# Substitutions in a nanobody designed against a gammaproteobacterial tetratricopeptide repeat protein

Target, a tetratricopeptide repeat protein from Gammaproteobacteria: MALIENLEAMLAQGKDSAMLRFGLGSAYFNERRYDEAIPHLRHCLTLDSGYTAAYKLLGRSLQKQGQPEEAYDVLQIGLEKALASGDKQIEREIRTFLKKNEA

Starting nanobody (VHH), numbered sequentially along the chain: QVQLQESGGGLVQAGGSLRLSCAASGRTVDLYGFGWFRQAPGKEREFVAAISASGGTTNYADSVKGRFTISRDNAKNTVYLQMNSLKPEDTAVYYCAATLFKSTRGRYDYWGQGTQVTVSS

Co-folded model of the target and the binder:
């Protein structure tokens, strides 16, 4: 509640950045408000397509919202980005979420 | 933030083939799914085909399934529509469209100006 309100206030002040968008997306995600997380995580990626953690959270949010086809696409791109950057933790987490999409 | 330019339209005989291209430019084009739509004179615009950002998912309208193939070349940021066994009913302006990630029949955020395809009897 207070965290999200503070981040929203920063956005309203024009501090629109990939980091702020990820912060909002993550905060909504942690509250299980996936429908509200998704637009911020998408916007994060349009500002910085190398923001590998955003692919992870966006993909998971889409799975939770019953959109497994879009989740697959997001997670596959995120996996490619994590491999290119050497981010092994994000790579492992994305592979785990991809397996859940196959269920 | 994404700009789309179609090409490859023209006049073709029924039973013939044509390949449309959609050149995409802008930021993060590799994150976009693409669709082809068409609009005949006096008719509503209709969905033709779509391909996801990863290229792993495609969708086709029933009227073109088996005749048209959508594909993408990410190295060239270009989407293609291979149209085979063309019929006069395929005559329309064809539009390329883009949206983040999806291969959906739904809403698309960016649109090209269109390219005319005319199939003569």
């Amino acid at each position: 509640m207070a965290l999200i309100e503070n981040l929203e206030a920063m956005l309203a002040q024009g501090k629109d950045s990939a980091m702020l968008r990820f912060g909002l997306g993550s905060a909504y995600f942690n509250e299980r408000r996936y429908d509200e997380a998704i637009p911020h995580l998408r916007h994060c990626l349009t500002l910085d397509s190398g923001y590998t953690a955003a692919y992870k959270l966006l993909g998971r949010s889409l799975q939770k919202q019953g959109q497994p086809e879009e989740a697959y696409d997001v997670l596959q791109i995120g996996l490619e980005k994590a491999l290119a950057s050497g981010d092994k933790q994000i790579e492992r987490e994305i592979r785990t979420f991809l397996k859940k999409n196959e269920a | 933030q994404v700009q789309l330019q179609e090409s490859g339209g023209g006049l073709v005989q029924a039973g013939g083939s044509l390949r449309l291209s959609c050149a995409a430019s802008g930021r993060t084009v590799d994150l976009y799914g693409f669709g082809w739509f068409r609009q005949a004179p006096g008719k509503e615009r209709e969905f033709v085909a779509a391909i996801s950002a990863s290229g792993g998912t495609t969708n086709y309208a029933d009227s073109v399934k088996g005749r048209f193939t959508i594909s993408r070349d990410n190295a060239k940021n270009t989407v293609y529509l291979q149209m085979n066994s063309l019929k006069p009913e395929d005559t329309a302006v064809y539009y390329c469209a883009a949206t983040l990630f999806k291969s959906t029949r739904g809403r698309y955020d960016y649109w090209g100006q269109g390219t005319q395809v005319t199939v003569s009897s």

All structures and binding effects described here are computational predictions, not experimental observations.

Variant 1. Should the binder carry K102Y, its affinity is predicted to rise far above that of the starting design. In CDR3, Lys102 lies against the target's Glu70, whereas Tyr102 rests against the target's Glu69 and Asp73. Other contacts appear as well: the backbones of binder Ala53 and Ser54 hydrogen-bond to Asp73, and binder Phe101 reaches the target's Leu45. Lysine might seem the natural partner for an acidic patch, but it forms no salt bridge here, and the broad tyrosine ring probably seats the binder better on this helical surface. This variant becomes the working design.

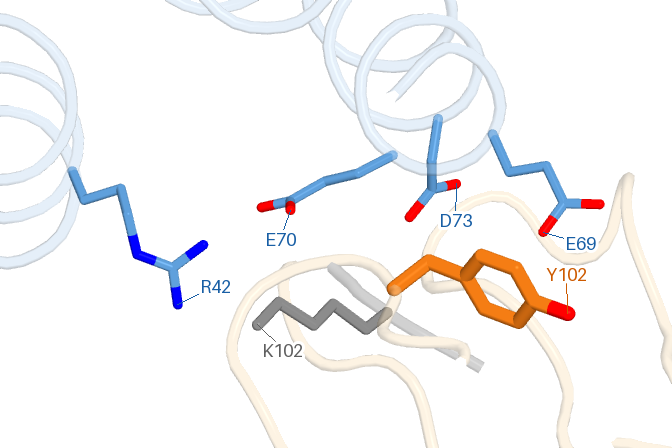
K102Y beside target Arg42, Glu69, Glu70 and Asp73, with the old side chain in gray, the new one in orange and the target's residues in blue. Throughout, dashed lines are the polar contacts of just the one model drawn; the text goes by what most predictions agree on, which may be fewer bonds.

Variant 2. The predicted verdict on F101K is greatly reduced binding. In the working design, Phe101 of CDR3 sits among the target's Leu45, Tyr55, Leu58, Glu70, Val74 and Ile77, a largely hydrophobic pocket. With lysine, the binder has no reliable modelled placement on the target. Losing the ring and bringing a charge into nonpolar surroundings are the likely costs, so Phe101 stays.

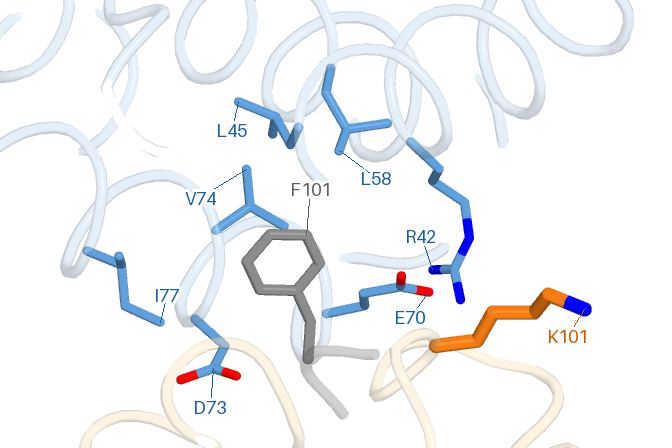
F101K laid onto the earlier design's pose, with target Arg42, Leu45, Leu58, Glu70, Asp73, Val74 and Ile77.

Variant 3. The computed effect of T28I+F101Y on binding is strongly detrimental. Beforehand, Thr28 of CDR1 only grazes the target's Ser49, while Phe101 fills the pocket. The variant does not settle into a credible complex, so its new contacts cannot be read. Tyrosine keeps the ring but adds a hydroxyl that may be hard to accommodate among nonpolar side chains. A contribution from Ile28 cannot be excluded, and neither substitution is kept.

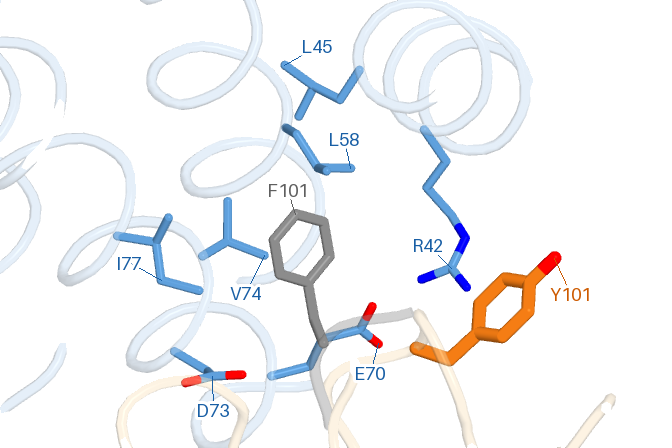
F101Y laid onto the earlier design's pose, with target Arg42, Leu45, Leu58, Glu70, Asp73, Val74 and Ile77.

Variant 4. With S52R, the binder is expected to bind less tightly. Ser52 in CDR2 touches the target's Asp73 and hydrogen-bonds to it. Arg52 replaces that bond with a salt bridge to the same aspartate, but the backbone hydrogen bonds from binder Ala53 and Ser54 disappear. The long side chain probably keeps the loop from closing around the carboxylate, a loss that the new charge pair does not repay. Ser52 is retained.

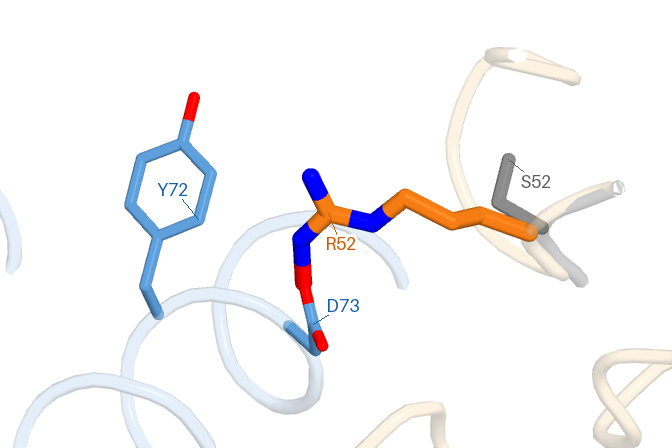
S52R near target Tyr72 and Asp73, with the old binder laid onto the new pose.

Variant 5. For S52N, the predicted call is much worse binding. Asparagine can in principle donate a hydrogen bond to the target's Asp73, as Ser52 does, yet the variant's position on the target is uncertain. Together with the arginine result, this suggests that the site needs the compact shape of serine as well as a donor group. The working design is unchanged.

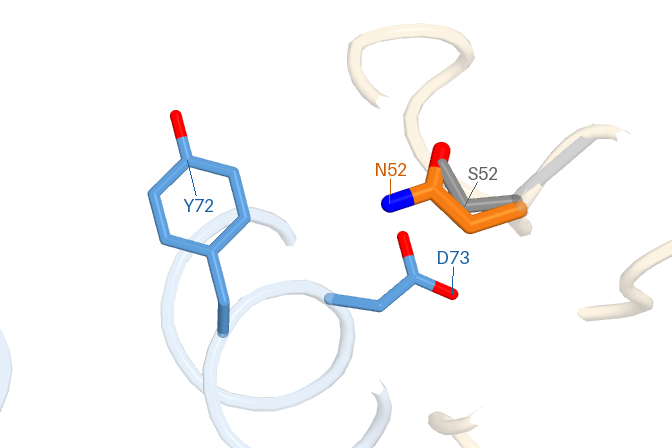
S52N laid onto the earlier design's pose, with target Tyr72 and Asp73.

Variant 6. Predicted affinity after D30E stands above that of the working design. Asp30 in CDR1 forms a salt bridge with the target's Lys81, and Glu30 preserves it. Elsewhere, binder Tyr102 gains contact with the target's Glu70. The extra methylene may let the charge pair form with less strain and allow a small adjustment of the whole binder, although the contacts do not establish this. D30E joins K102Y in the working design.

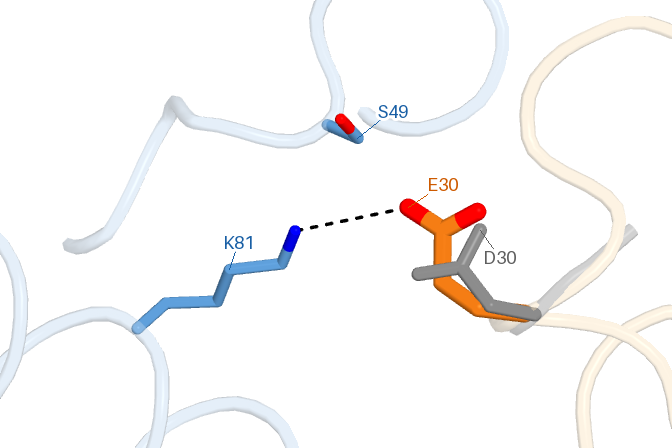
D30E with target Ser49 and Lys81.

Variant 7. Should the binder carry A53K+S54L, its affinity is predicted to fall steeply. Both original CDR2 residues hydrogen-bond to the target's Asp73 through their backbones, and Ser54 also bonds through its side chain and touches the target's Ile77. No dependable binding arrangement emerges for the variant. Leucine removes the serine hydroxyl, and both replacements add bulk where the loop approaches the target closely. Either could be responsible, and both are discarded.

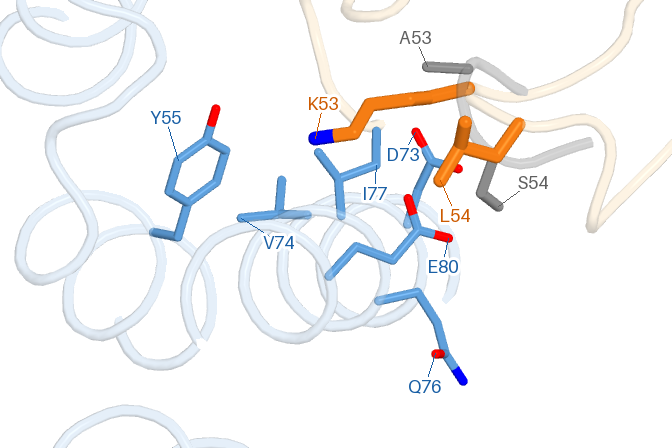
A53K+S54L laid onto the earlier design's pose, with target Tyr55, Asp73, Val74, Gln76, Ile77 and Glu80.

Variant 8. The computed verdict on L100A+Y102F is sharply reduced binding. Leu100 in CDR3 lies against the target's Arg42 and Thr46 and makes a backbone hydrogen bond to Arg42, whereas Ala100 holds no lasting contact. Phe102 touches the target's Glu70 and Val74, in place of the Glu69 and Glu70 met by tyrosine. In CDR1, Arg27 and Thr28 gain contacts with the target's Thr46, and Glu30 hydrogen-bonds to its Ser49. However, binder Leu31 parts from Ser49, Ser52 fits less closely against target Asp73, and Phe101 leaves target Leu45. The binder appears to shift, perhaps for want of the leucine's support, though the two substitutions are not separated. Neither is adopted.

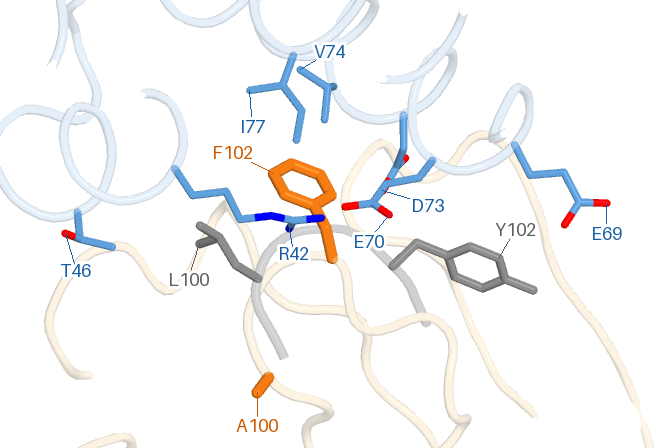
L100A+Y102F with target Arg42, Thr46, Glu69, Glu70, Asp73, Val74 and Ile77.

Variant 9. The modelled effect of A53G on binding is strongly unfavorable. Gly53 keeps the backbone hydrogen bond that Ala53 makes to the target's Asp73, but neighboring Ser52 loses its own. Binder Tyr102 moves from the target's Glu70 to Asp73, and binder Thr28 meets the target's Thr46. These changes seem modest for so large a penalty. One plausible reading is that glycine loosens a loop whose shape holds several donors toward one carboxylate. Ala53 stays.

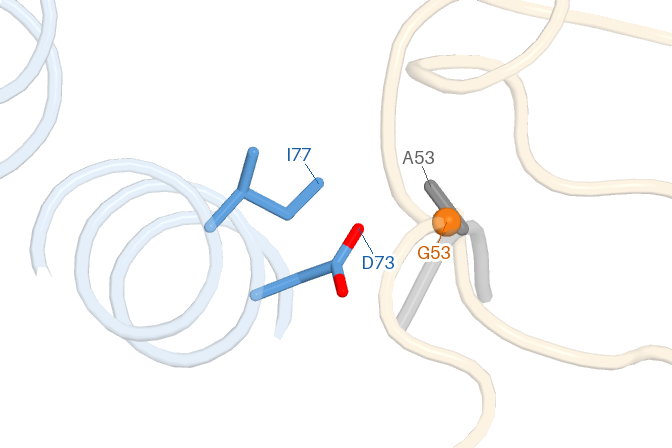
A53G with target Asp73 and Ile77.

Variant 10. With L100Q+Y102K, the binder is expected to bind far less tightly. The pair replaces the leucine beside the target's Arg42 and Thr46, and the tyrosine beside its Glu69 and Glu70, with flexible polar side chains. The resulting complex is too uncertain to interpret. Position 102 reverts to lysine, which variant 1 already shows to be less favored, so the separate cost of Gln100 is unknown. The pair is rejected.

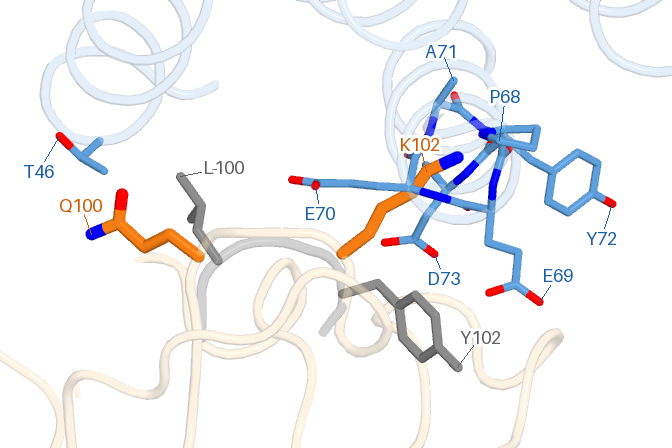
L100Q+Y102K laid onto the earlier design's pose, with target Thr46, Pro68, Glu69, Glu70, Ala71, Tyr72 and Asp73.

Variant 11. The predicted call on L100F+Y102F is worse binding. Phe100 keeps contact with the target's Arg42 and Thr46 and adds Leu45, but lacks the backbone hydrogen bond of Leu100. Phe102 gives up the target's Glu69 and Glu70 and instead bonds to Asp73 through its backbone, while binder Leu31 gains the target's Ile77. Because variant 8 also carries Phe102 and fares worse, a large hydrophobic residue at position 100 seems preferable to alanine. Whether the remaining deficit comes from the ring at 100 or the missing hydroxyl at 102 is unresolved. The working design keeps Leu100 and Tyr102.

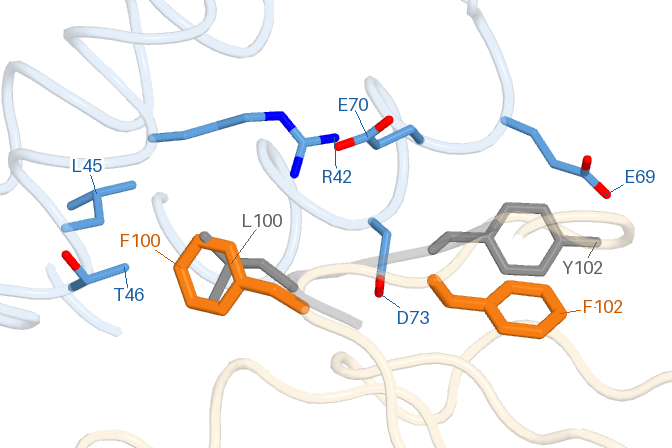
L100F+Y102F with target Arg42, Leu45, Thr46, Glu69, Glu70 and Asp73.

Variant 12. Computed affinity after Y102S stands below that of the working design. Tyr102 spans the target's Glu69 and Glu70, but Ser102 engages no target residue consistently, and binder Ser52 sits less snugly against the target's Asp73. A hydroxyl alone is apparently not enough, and the reach and surface of the ring probably account for much of tyrosine's advantage. Tyr102 is retained.

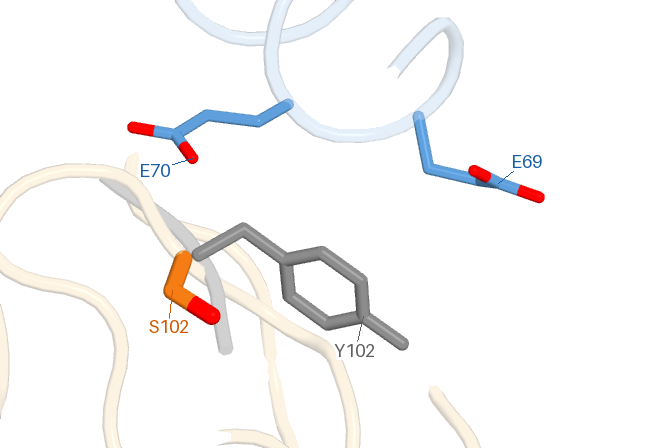
Y102S with target Glu69 and Glu70.

Variant 13. Should the binder carry A53H+F101I, its affinity is expected to drop substantially. The substitutions alter two central sites at once: Ala53, whose backbone bonds to the target's Asp73, and Phe101 in the hydrophobic pocket. The variant finds no convincing orientation on the target. Histidine may crowd CDR2, and isoleucine, though nonpolar, is smaller than phenylalanine and branched close to the backbone, so it may fill the pocket poorly. The loss cannot be apportioned, and neither is carried forward.

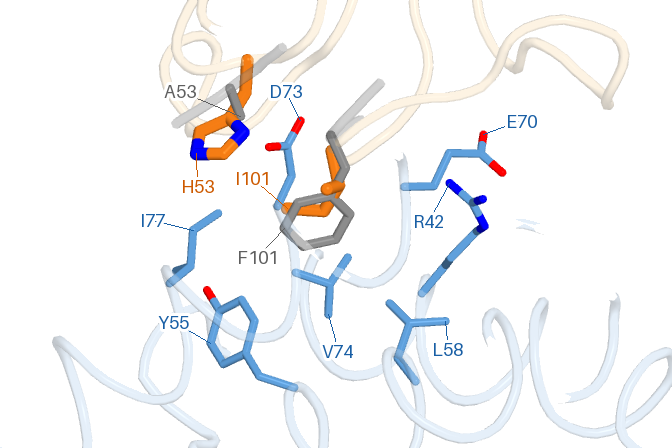
A53H+F101I with target Arg42, Tyr55, Leu58, Glu70, Asp73, Val74 and Ile77.

Variant 14. The modelled verdict on S52E is much weaker binding. The serine hydroxyl that donates a hydrogen bond to the target's Asp73 gives way to a second carboxylate, and the binder no longer docks in a well-defined way. Charge repulsion is a likely factor. Since positive, neutral and negative replacements all fall short of serine, their greater size is probably a shared problem. Ser52 remains.

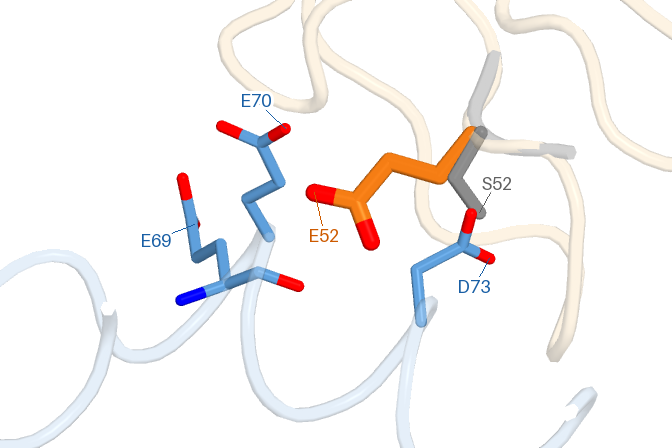
S52E laid onto the earlier design's pose, with target Glu69, Glu70 and Asp73.

Variant 15. The predicted effect of G56Y+T104R on binding is favorable. Gly56 in CDR2 has no persistent partner, whereas Tyr56 lies against the target's Tyr72 and extends the interface with an aromatic contact. Neither threonine nor arginine at CDR3 position 104 keeps in touch with the target. Binder Thr28 also gains the target's Thr46, and binder Glu30 hydrogen-bonds to its Ser49. The tyrosine pairing is the most visible explanation, but Arg104 could act indirectly, for example through attraction to the acidic surface, and neither is tested alone. Both enter the working design.

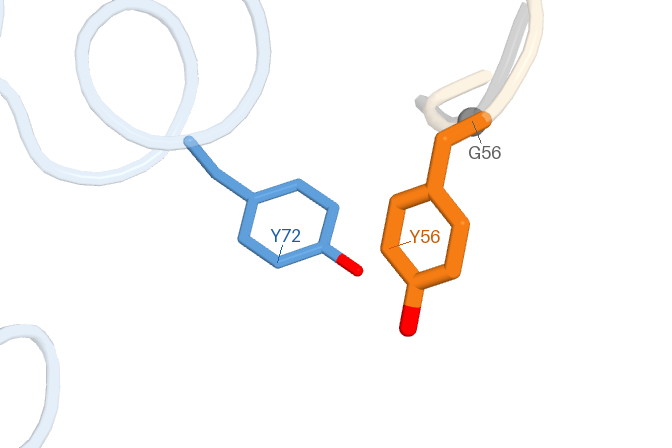
G56Y with target Tyr72.

Variant 16. With T28V+G55S, the binder is expected to bind much less tightly. Thr28 rests on the target's Thr46 and Gly55 of CDR2 just brushes its Asp73, but neither replacement maintains a target contact. Binder Glu30 loses both its hydrogen bond to target Ser49 and its salt bridge to target Lys81, and binder Leu31 loses target Leu45. Valine resembles threonine in shape but lacks a hydroxyl that may help organize CDR1, while serine may disfavor a turn conformation open to glycine. Either could displace the binder, and both are dropped.

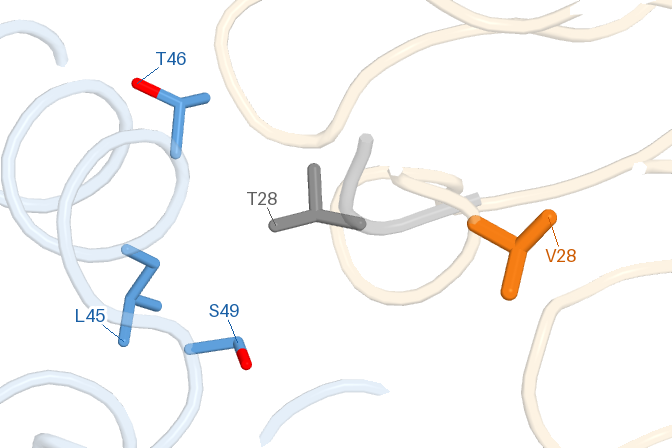
T28V with target Leu45, Thr46 and Ser49.

Variant 17. For Y32R+Y56Q, the computed call is far worse binding. Tyr32 in CDR1 makes only slight contact with the target's Thr46, and Tyr56 lies against its Tyr72. With both rings gone, no trustworthy complex is obtained. Gln56 gives up the aromatic pairing, but earlier designs dock with only glycine there, which casts some suspicion on Arg32. It might disturb the binder's own loops or be repelled by the target's Arg42, though this is untested. The working design stands.

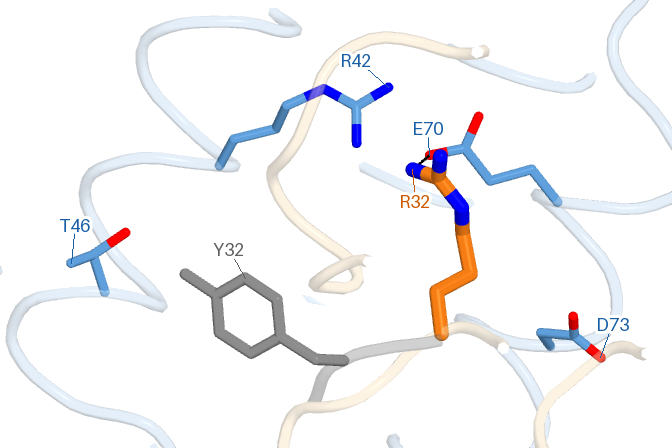
Y32R with target Arg42, Thr46, Glu70 and Asp73.

The best design overall is variant 15, which carries D30E+G56Y+K102Y+T104R. It is predicted to bind far better than the starting nanobody, and its interface is modelled with confidence.

Final sequence: QVQLQESGGGLVQAGGSLRLSCAASGRTVELYGFGWFRQAPGKEREFVAAISASGYTTNYADSVKGRFTISRDNAKNTVYLQMNSLKPEDTAVYYCAATLFYSRRGRYDYWGQGTQVTVSS

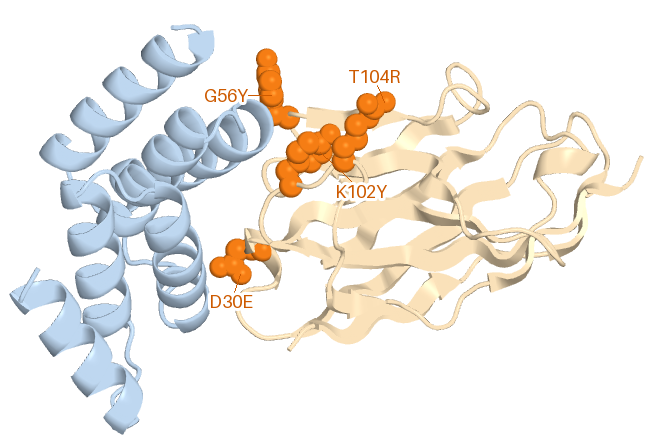
The whole final complex, with the target in pale blue, the binder in pale orange and the side chains that differ from the start as orange spheres.

The predictions favor a binder built around two features of this mostly helical site. The first is the pocket formed by target Leu45, Tyr55, Leu58, Glu70, Val74 and Ile77, which is best served by phenylalanine at binder position 101. On one side, a sizeable hydrophobic residue at 100, leucine in the best design, covers target Arg42 and Thr46. On the other, tyrosine at 102 meets the acidic patch around target Glu69 and is preferred over lysine or serine. The second feature is target Asp73, which favors the small binder residues Ser52, Ala53 and Ser54, with hydrogen bonds from both side chains and backbone.

Around this core, the predictions favor glutamate at binder position 30 to pair with target Lys81 and Ser49. They also support keeping Thr28 against target Thr46 and Leu31 against target Leu45, Ser49 and Tyr55. Tyr56 beside target Tyr72 is favored in combination with Arg104.

The changes to avoid are a charge at binder position 101, a larger side chain at 52 even when it offers a salt bridge, and glycine at 53. Other replacements of Phe101, added bulk at 53 and 54, alanine or glutamine at 100, and changes to Thr28, Tyr32 or Gly55 are also disfavored, although that evidence comes only from paired substitutions.